# Nanobody design against a Cuniculiplasma tetraphosphatase

The target is bis(5'-nucleosyl)-tetraphosphatase (asymmetrical) from Cuniculiplasma, or possibly one domain of it.

Target sequence: MVHESSSGIVIFRRMNEIQFLFLMKKDGNLDFPKGHIEKGENKTDAALRETLEETGIECKIIPGFEEKTDYYFYYDKNNIHKDLTLFLGEVEKNVKVKTSDEHEAYVWLNYDESLKFLKFDNQKNIITKAYNFIKEKLYVENN

Starting nanobody, numbered sequentially along the chain: DVQLVESGGGLVQPGGSLRLSCAASESILSRYNMAWYRQGPGEQRELVAVIYTDGSALYADSVKGRFTISRDNAKNMVYLLMSNLRPEDTAVYYCNRNKGGPWGQGTQVTVSS

Predicted structure:
Amino acid sequence: MVHESSSGIVIFRRMNEIQFLFLMKKDGNLDFPKGHIEKGENKTDAALRETLEETGIECKIIPGFEEKTDYYFYYDKNNIHKDLTLFLGEVEKNVKVKTSDEHEAYVWLNYDESLKFLKFDNQKNIITKAYNFIKEKLYVENN
Amino acid sequence: DVQLVESGGGLVQPGGSLRLSCAASESILSRYNMAWYRQGPGEQRELVAVIYTDGSALYADSVKGRFTISRDNAKNMVYLLMSNLRPEDTAVYYCNRNKGGPWGQGTQVTVSS
Repeated sequence: MVHESSSGIVIFRRMNEIQFLFLMKKDGNLDFPKGHIEKGENKTDAALRETLEETGIECKIIPGFEEKTDYYFYYDKNNIHKDLTLFLGEVEKNVKVKTSDEHEAYVWLNYDESLKFLKFDNQKNIITKAYNFIKEKLYVENN
Repeated sequence: DVQLVESGGGLVQPGGSLRLSCAASESILSRYNMAWYRQGPGEQRELVAVIYTDGSALYADSVKGRFTISRDNAKNMVYLLMSNLRPEDTAVYYCNRNKGGPWGQGTQVTVSS
């Protein structure tokens, strides 16, 4: 069993509604900005580094949101257990996204669209938790 | 190998309208979700709209209420009706399956006064 760990950031902005950033992978699936945690790197540093590399965005991690998911797959003759930790970050509405060569496109989606167009249930669960956190902890405080 | 050819771009004034067309070389459109993407000057490629095999559509927030994606499977065509165009809609527009490349040359839309 090979174990791999990744981290990333659920990026959102406040337009007329809350919008989340997704990157389109070469297979056409949408995903969060994320990547492998390097040796000697903690989860937060990896999430910030991968977000900058994949989107060109520098943002601050919002305290109080940290969601984990894990999954198993077979690759290169190995069973792999992969865990993913996602933090939350807010950006300005006019932020410029600069995708790396690993991604074909980007898109901003509201909550309902995120649920409809993300392929995997663990992604949908993370978006639901992020949306509820934003509405309950951040939106009320900003009123 | 199926080819997709974009057309219908041009120069329009703000507030104007255009209809982009995407012609498929074979009768394959009923089997695939189809999409429009765009890449503006100095920008990265953005997913604009998807039309799914069940007829439902997704729109990027930047174009909701102004753009309409549709398909005519009998004619092997996908369309993007763009109305109330803004300068920020200036881009090369690409049609593809709702997957990554390969990407064609696209069709240029320029919104300028």

Every structure here is modeled, and every effect on binding is a prediction rather than a measurement.

Mutant 1. Y52F, in CDR2 of the binder, is predicted to preserve affinity for the target compared with the parent sequence, meaning the best design so far. Y52 packs against F117 on a target helix. Phenylalanine keeps the ring, drops the hydroxyl and rests against the neighboring target residue K116 instead. Meanwhile binder L47 and V50 pick up contact with target F117, and binder L58 with target E113. The hydroxyl seems dispensable in this pose, but removing it brings no clear gain, so Y52 stays.

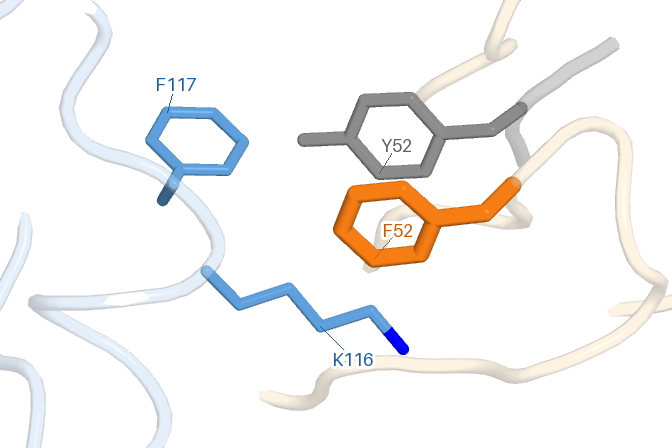
Y52F beside target K116 and F117, with the old side chain in gray, the new one in orange and target residues in blue. Throughout, dashed lines are the polar contacts of just the one model drawn; only those that persist from model to model count as bonds in the text.

Mutant 2. For G101P, in CDR3, the predicted result is a setback. G101 only grazes target E104, and with proline in its place the model cannot position the binder with confidence. So faint a contact does not explain the loss. Glycine allows backbone angles that proline's ring forbids, so the mutation may distort the loop. The parent sequence is kept.

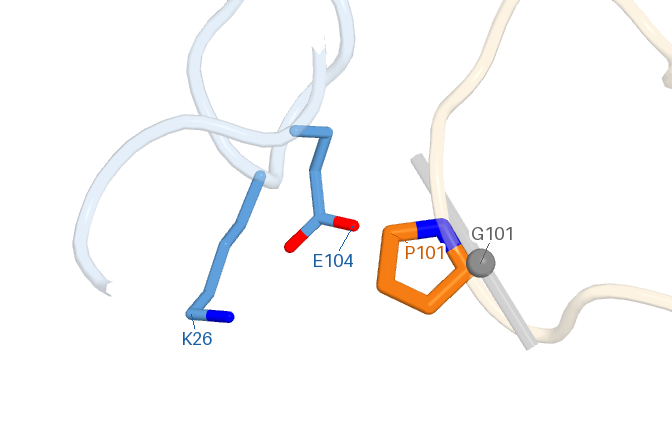
G101P, shown with target K26 and E104.

Mutant 3. L58I, in CDR2, may render the binder far less potent at binding the target than the parent sequence, according to the model. L58 lies against target L109, on a strand, and F117, on the helix. The isoleucine mutant has no reliable docked arrangement. The two side chains are equal in size and similarly hydrophobic, but isoleucine branches closer to the backbone. We can infer that this nonpolar patch selects for shape as well as greasiness. L58 stays.

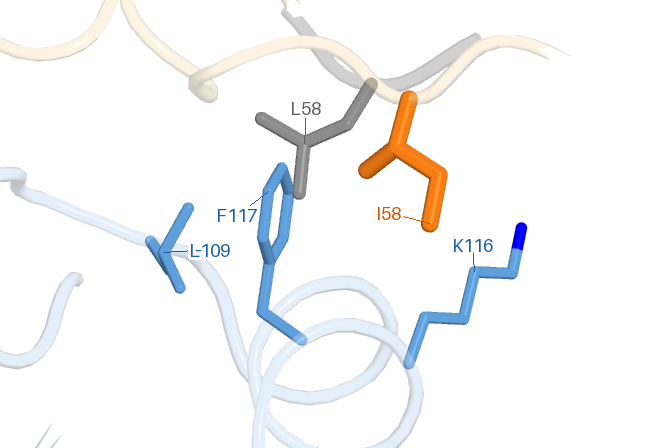
L58I, shown with target L109, K116 and F117.

Mutant 4. After N98G, in CDR3, the binder is expected to hold on to the target far more tightly than the parent sequence does. N98 only brushes target G28, and G98 brushes K26 and G28, so the position itself offers little contact either way. The larger change is that the whole binder shifts on the target. Binder Y37 gives up target M24 and A105, which are taken over by binder V50 and L47, respectively. Binder Q44 leaves target K98 and gains a hydrogen bond to the backbone of target T99. Removing the side chain may give CDR3 the room or flexibility to let the binder settle differently. This mutant becomes the parent sequence.

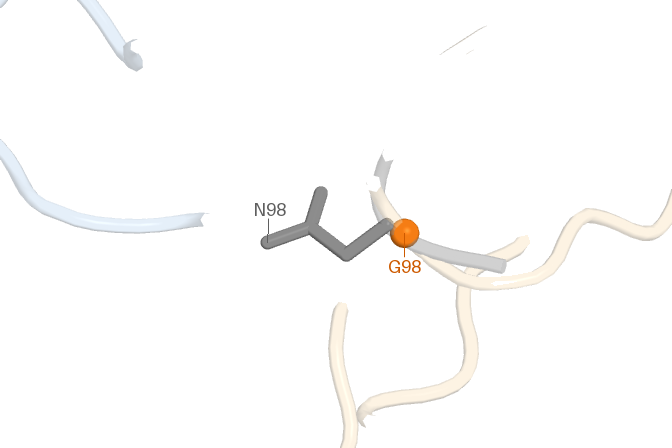
N98G, with the old binder laid onto the new pose.

Mutant 5. In silico, L58A should lower affinity for the target sharply. In the shifted pose, binder L58 packs against target V107 as well as L109 and F117. With alanine, no convincing complex emerges. A single methyl group is nonpolar but probably too short to reach these side chains, leaving a gap where leucine fits. The parent sequence is unchanged.

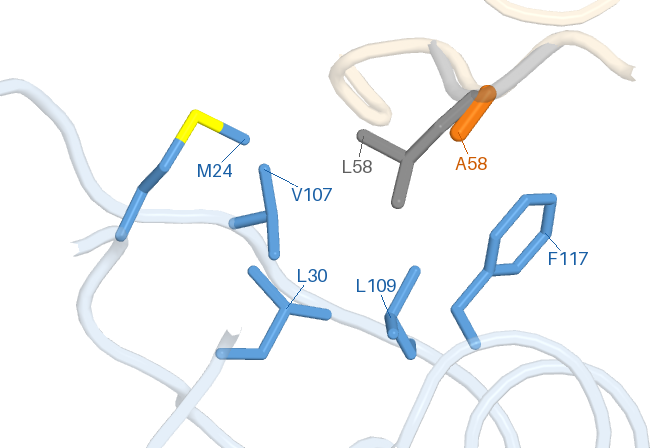
L58A laid onto the parent sequence's pose, with target M24, L30, V107, L109 and F117.

Mutant 6. L58E, compared with the parent sequence, is predicted to reduce affinity for the target greatly. The leucine contacts with target V107, L109 and F117 again give way to an uncertain pose. Glutamate has the length that alanine lacks, but it brings a carboxylate to a hydrophobic surface. Stripping water from that charge is costly, and these three residues offer no polar side chain in return, which plausibly accounts for the result. Leucine is retained.

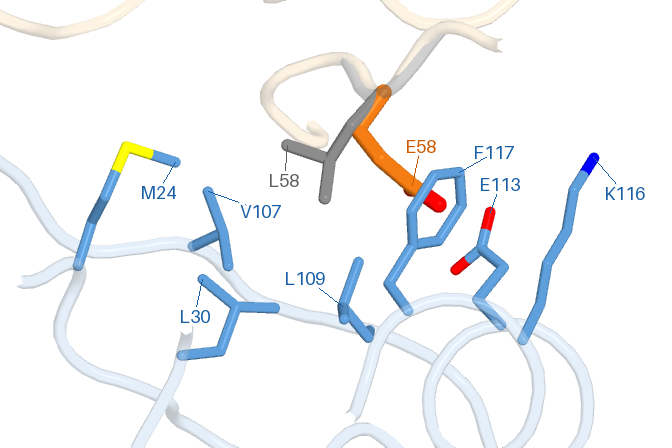
L58E laid onto the parent sequence's pose, with target M24, L30, V107, L109, E113, K116 and F117.

Mutant 7. The computed verdict on K99L, in CDR3, is a large setback. Binder K99 makes only glancing contact with target K26 and E104, yet the leucine mutant cannot be docked confidently. The direct contacts do not account for so large an effect. One possibility is that a long, positively charged side chain suits a region containing the acidic target residues D27 and E104, while a hydrophobic one does not. K99 stays.

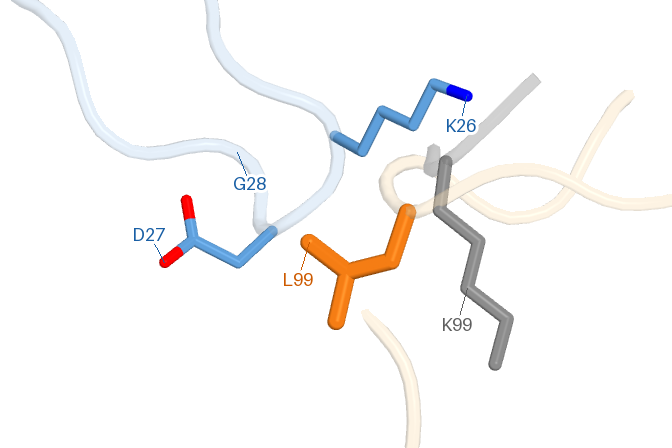
K99L laid onto the parent sequence's pose, with target K26, D27 and G28.

Mutant 8. N33Y, in CDR1, may make the binder more potent than the parent sequence, the prediction being a clear gain. N33 scarcely reaches target D27 and G28. Tyrosine packs along the target turn formed by K26, D27 and G28, and hydrogen bonds to the backbone of K26. Because glycine has no side chain, such a turn exposes backbone that a flat ring with a polar tip is well suited to cover. Elsewhere, binder Y52 gains contact with target G28, binder L58 reaches target L30, and binder K99 forms a backbone-to-backbone hydrogen bond with target K26. These gains apparently outweigh the loss of the hydrogen bonds between binder Q44 and target T99. The parent sequence now carries N33Y and N98G.

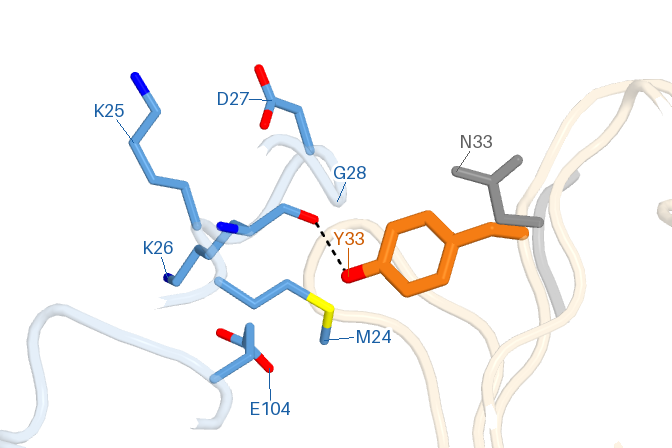
N33Y, shown with target M24, K25, K26, D27, G28 and E104.

Mutant 9. After A57L, in CDR2, the binder is modeled as gripping the target more loosely than the parent sequence does. Alanine and leucine alike barely reach target F117, so the added bulk buys no direct packing. Other contacts rearrange. Binder Y33 trades packing on target K26 for M24, and binder K99 gains target D27, but binder V50 loses target M24 and binder L58 loses target L30. A larger residue here may disturb the seating of its neighbors. A57 is kept.

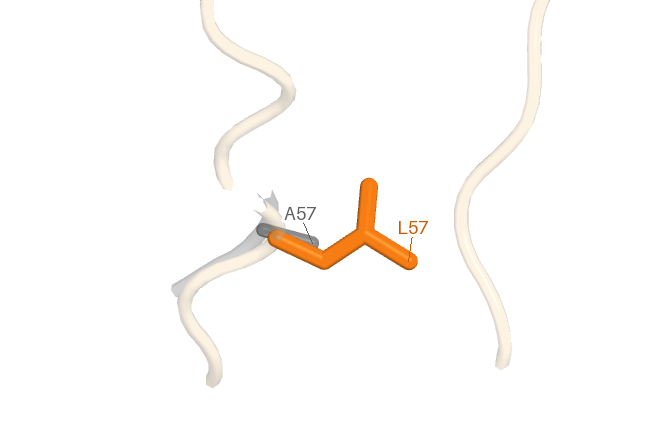
Close-up of A57L on the binder.

Mutant 10. In silico, K99R should weaken affinity for the target. Both lysine and arginine make the backbone-to-backbone hydrogen bond with target K26, so the contacts do not explain the decline. Arginine does less harm than leucine did, although on a different parent sequence, which fits some role for positive charge. Charge alone seems insufficient, however, and the broad guanidinium group may fit less well than lysine's slender tip. Lysine stays.

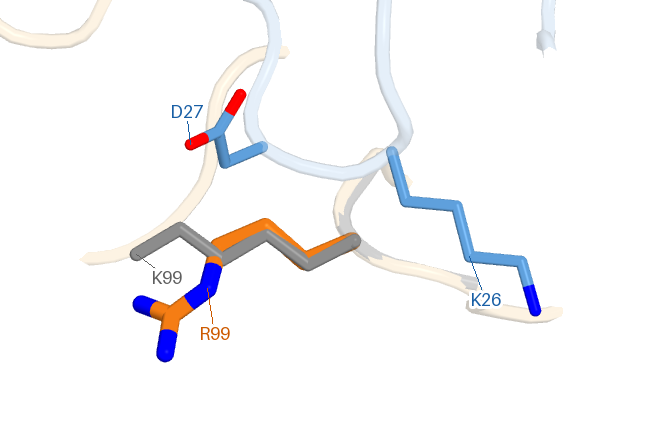
K99R, shown with target K26 and D27.

Mutant 11. Y52T is predicted to cut affinity for the target severely relative to the parent sequence. By this stage binder Y52 packs against target G28 and F117 and hydrogen bonds to the backbone of G28. The threonine mutant yields no dependable pose. Threonine keeps a hydroxyl, but on a side chain probably too short to span these two parts of the target. Since phenylalanine was tolerated in the starting design, the aromatic ring looks like the main requirement, though that comparison predates the G28 hydrogen bond. Y52 is retained.

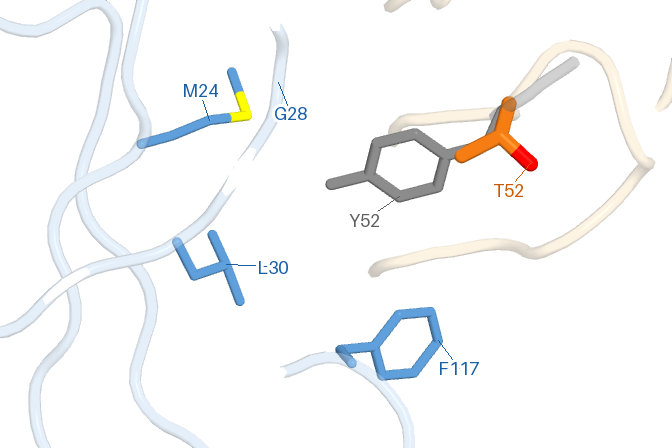
Y52T laid onto the parent sequence's pose, with target M24, G28, L30 and F117.

Mutant 12. Y33S amounts to a major predicted setback. Binder Y33 covers target K26, D27 and G28 and bonds to the K26 backbone, whereas with serine the model finds no settled placement. Serine can form hydrogen bonds, but it likely has neither the reach to make this one nor the surface to cover the turn. The parent sequence keeps tyrosine.

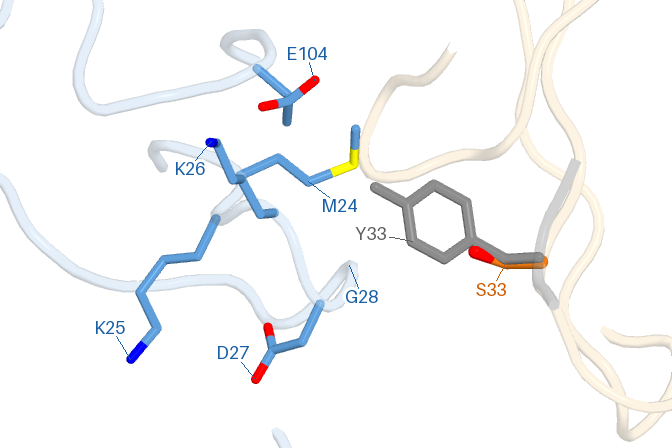
Y33S laid onto the parent sequence's pose, with target M24, K25, K26, D27, G28 and E104.

Mutant 13. Y33L may leave the binder much less potent than the parent sequence, going by the prediction. The tyrosine contacts with target K26, D27 and G28 are again replaced by an unreliable pose. Leucine supplies more bulk than serine, but it is not flat and its side chain cannot hydrogen bond. Asparagine, serine and leucine all fall short of tyrosine, which suggests that the turn favors a ring and a far-reaching polar group together. Y33 stays.

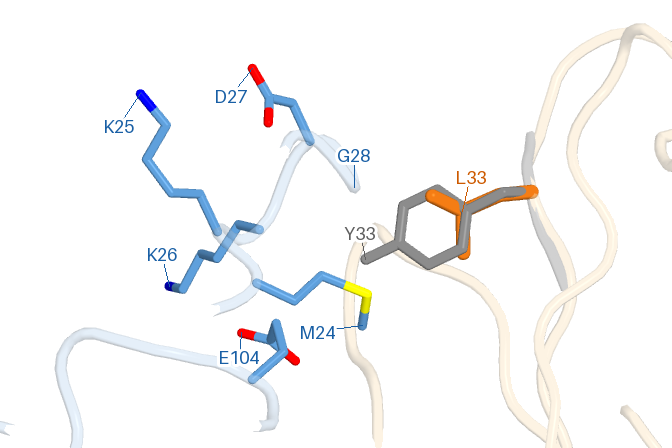
Y33L laid onto the parent sequence's pose, with target M24, K25, K26, D27, G28 and E104.

Mutant 14. After S56K, in CDR2, the binder is predicted to hold the target much more tightly than the parent sequence does. S56 only skims target F117. Lysine packs against both K116 and F117 of the target and hydrogen bonds to the K116 backbone. Placing one lysine beside another may look unfavorable, but the methylene chain can pack like a nonpolar group, and the amine can donate to a backbone carbonyl, often available near the end of a helix. The gain probably comes from this added reach. S56K joins N33Y and N98G in the parent sequence.

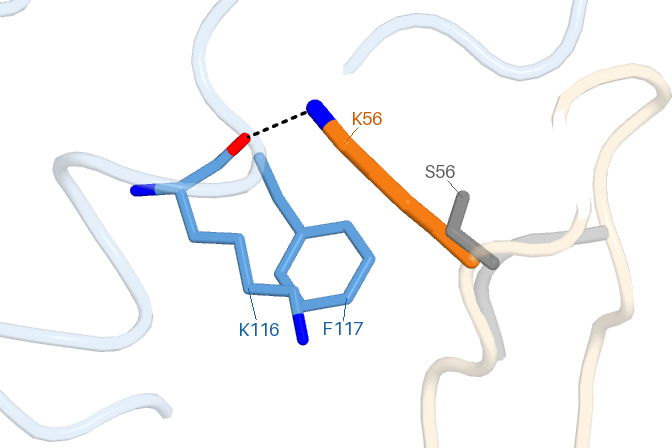
S56K, shown with target K116 and F117.

Mutant 15. In silico, L58K should lower affinity for the target steeply. Binder L58 now sits among target L30, V107, L109 and F117, and the lysine mutant cannot be placed with any certainty. The side chain that suits position 56 would here bring its charge into a hydrophobic cluster. With isoleucine, alanine and glutamate also faring badly, the site appears to need leucine's combination of size, shape and nonpolarity. L58 is kept.

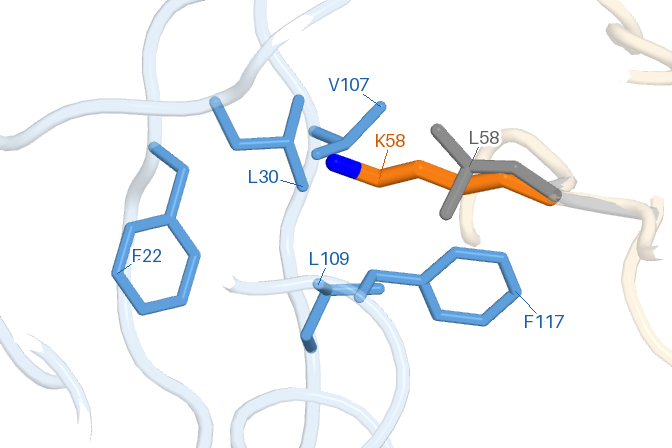
L58K laid onto the parent sequence's pose, with target F22, L30, V107, L109 and F117.

Mutant 16. K99A, compared with the parent sequence, is predicted to reduce affinity for the target substantially. Binder K99 bonds to target K26 through its backbone, which alanine could in principle also do, yet no trustworthy pose results. The contacts again leave the effect unexplained. Both uncharged replacements cost more than arginine, so the lysine side chain may contribute through electrostatics or by supporting the shape of CDR3. K99 stays.

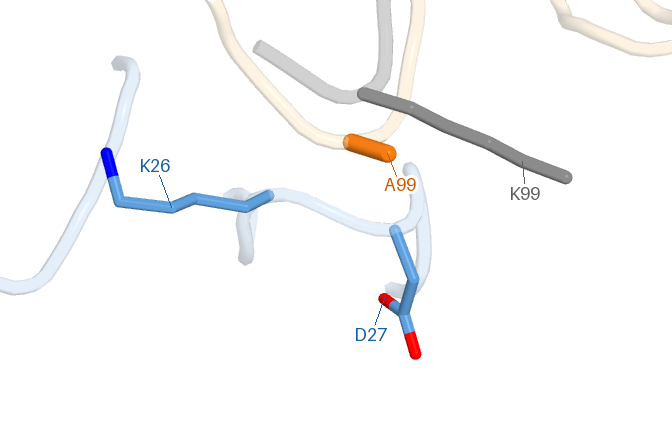
K99A, shown with target K26 and D27.

Mutant 17. For A57Y, the prediction is a large setback. Like alanine, tyrosine makes only marginal contact with target F117. Binder Y33 loses its packing on target K26, and binder L58 loses target V107. As with A57L, extra bulk adds no packing at position 57 and seems to unsettle more important residues, with the larger side chain costing more. The parent sequence is unchanged.

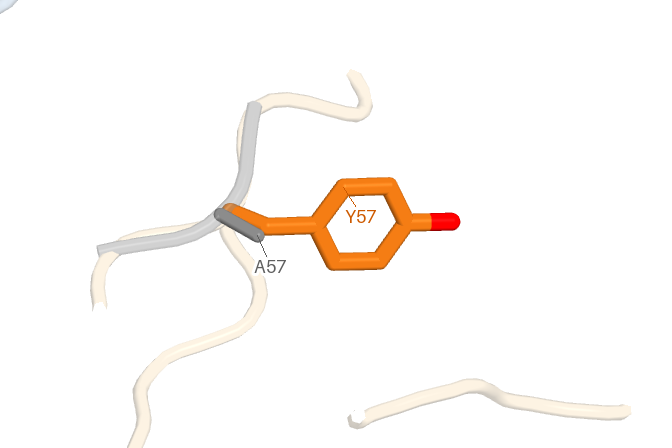
Close-up of A57Y on the binder.

The best design overall is mutant 14, which carries N33Y, S56K and N98G. It is predicted to bind far better than the starting nanobody, and its interface is modeled with confidence.

Final sequence: DVQLVESGGGLVQPGGSLRLSCAASESILSRYYMAWYRQGPGEQRELVAVIYTDGKALYADSVKGRFTISRDNAKNMVYLLMSNLRPEDTAVYYCNRGKGGPWGQGTQVTVSS

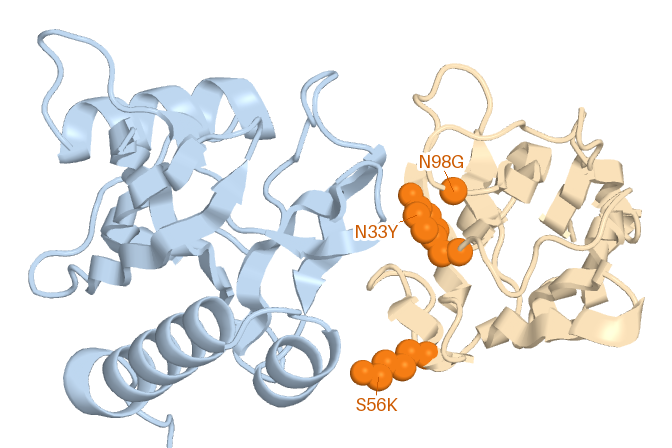
The final complex, with the target in pale blue, the binder in pale orange and the side chains that differ from the start as orange spheres.

The predictions favor a binder that engages two neighboring features of this target. The first is the hydrophobic patch of target L30, V107, L109 and F117. It favors leucine at binder position 58, an aromatic ring at 52 reaching from target F117 to G28, and lysine at 56 to lie along target K116 and F117 and bond to the helix backbone. The second is the target turn from K26 to G28. It favors tyrosine at binder position 33 and lysine at 99, both hydrogen bonded to the K26 backbone, with glycine at 98 apparently allowing the pose. Many of these hydrogen bonds go to the target's backbone, so reach and shape seem to matter more than simple pairing of charges.

Other binder residues support the modeled interface, although no mutation tests them. L47 packs on target A105, and V50 on target M24. D61 forms a salt bridge with target R13 and a hydrogen bond with Q19, while K64 forms a salt bridge with target E113 and a hydrogen bond to the W108 backbone.

On the binder, the predictions argue against charge, truncation or branching near the backbone at 58, small or aliphatic replacements for the rings at 33 and 52, added bulk at 57, and proline at 101. They also disfavor replacing K99, even with arginine.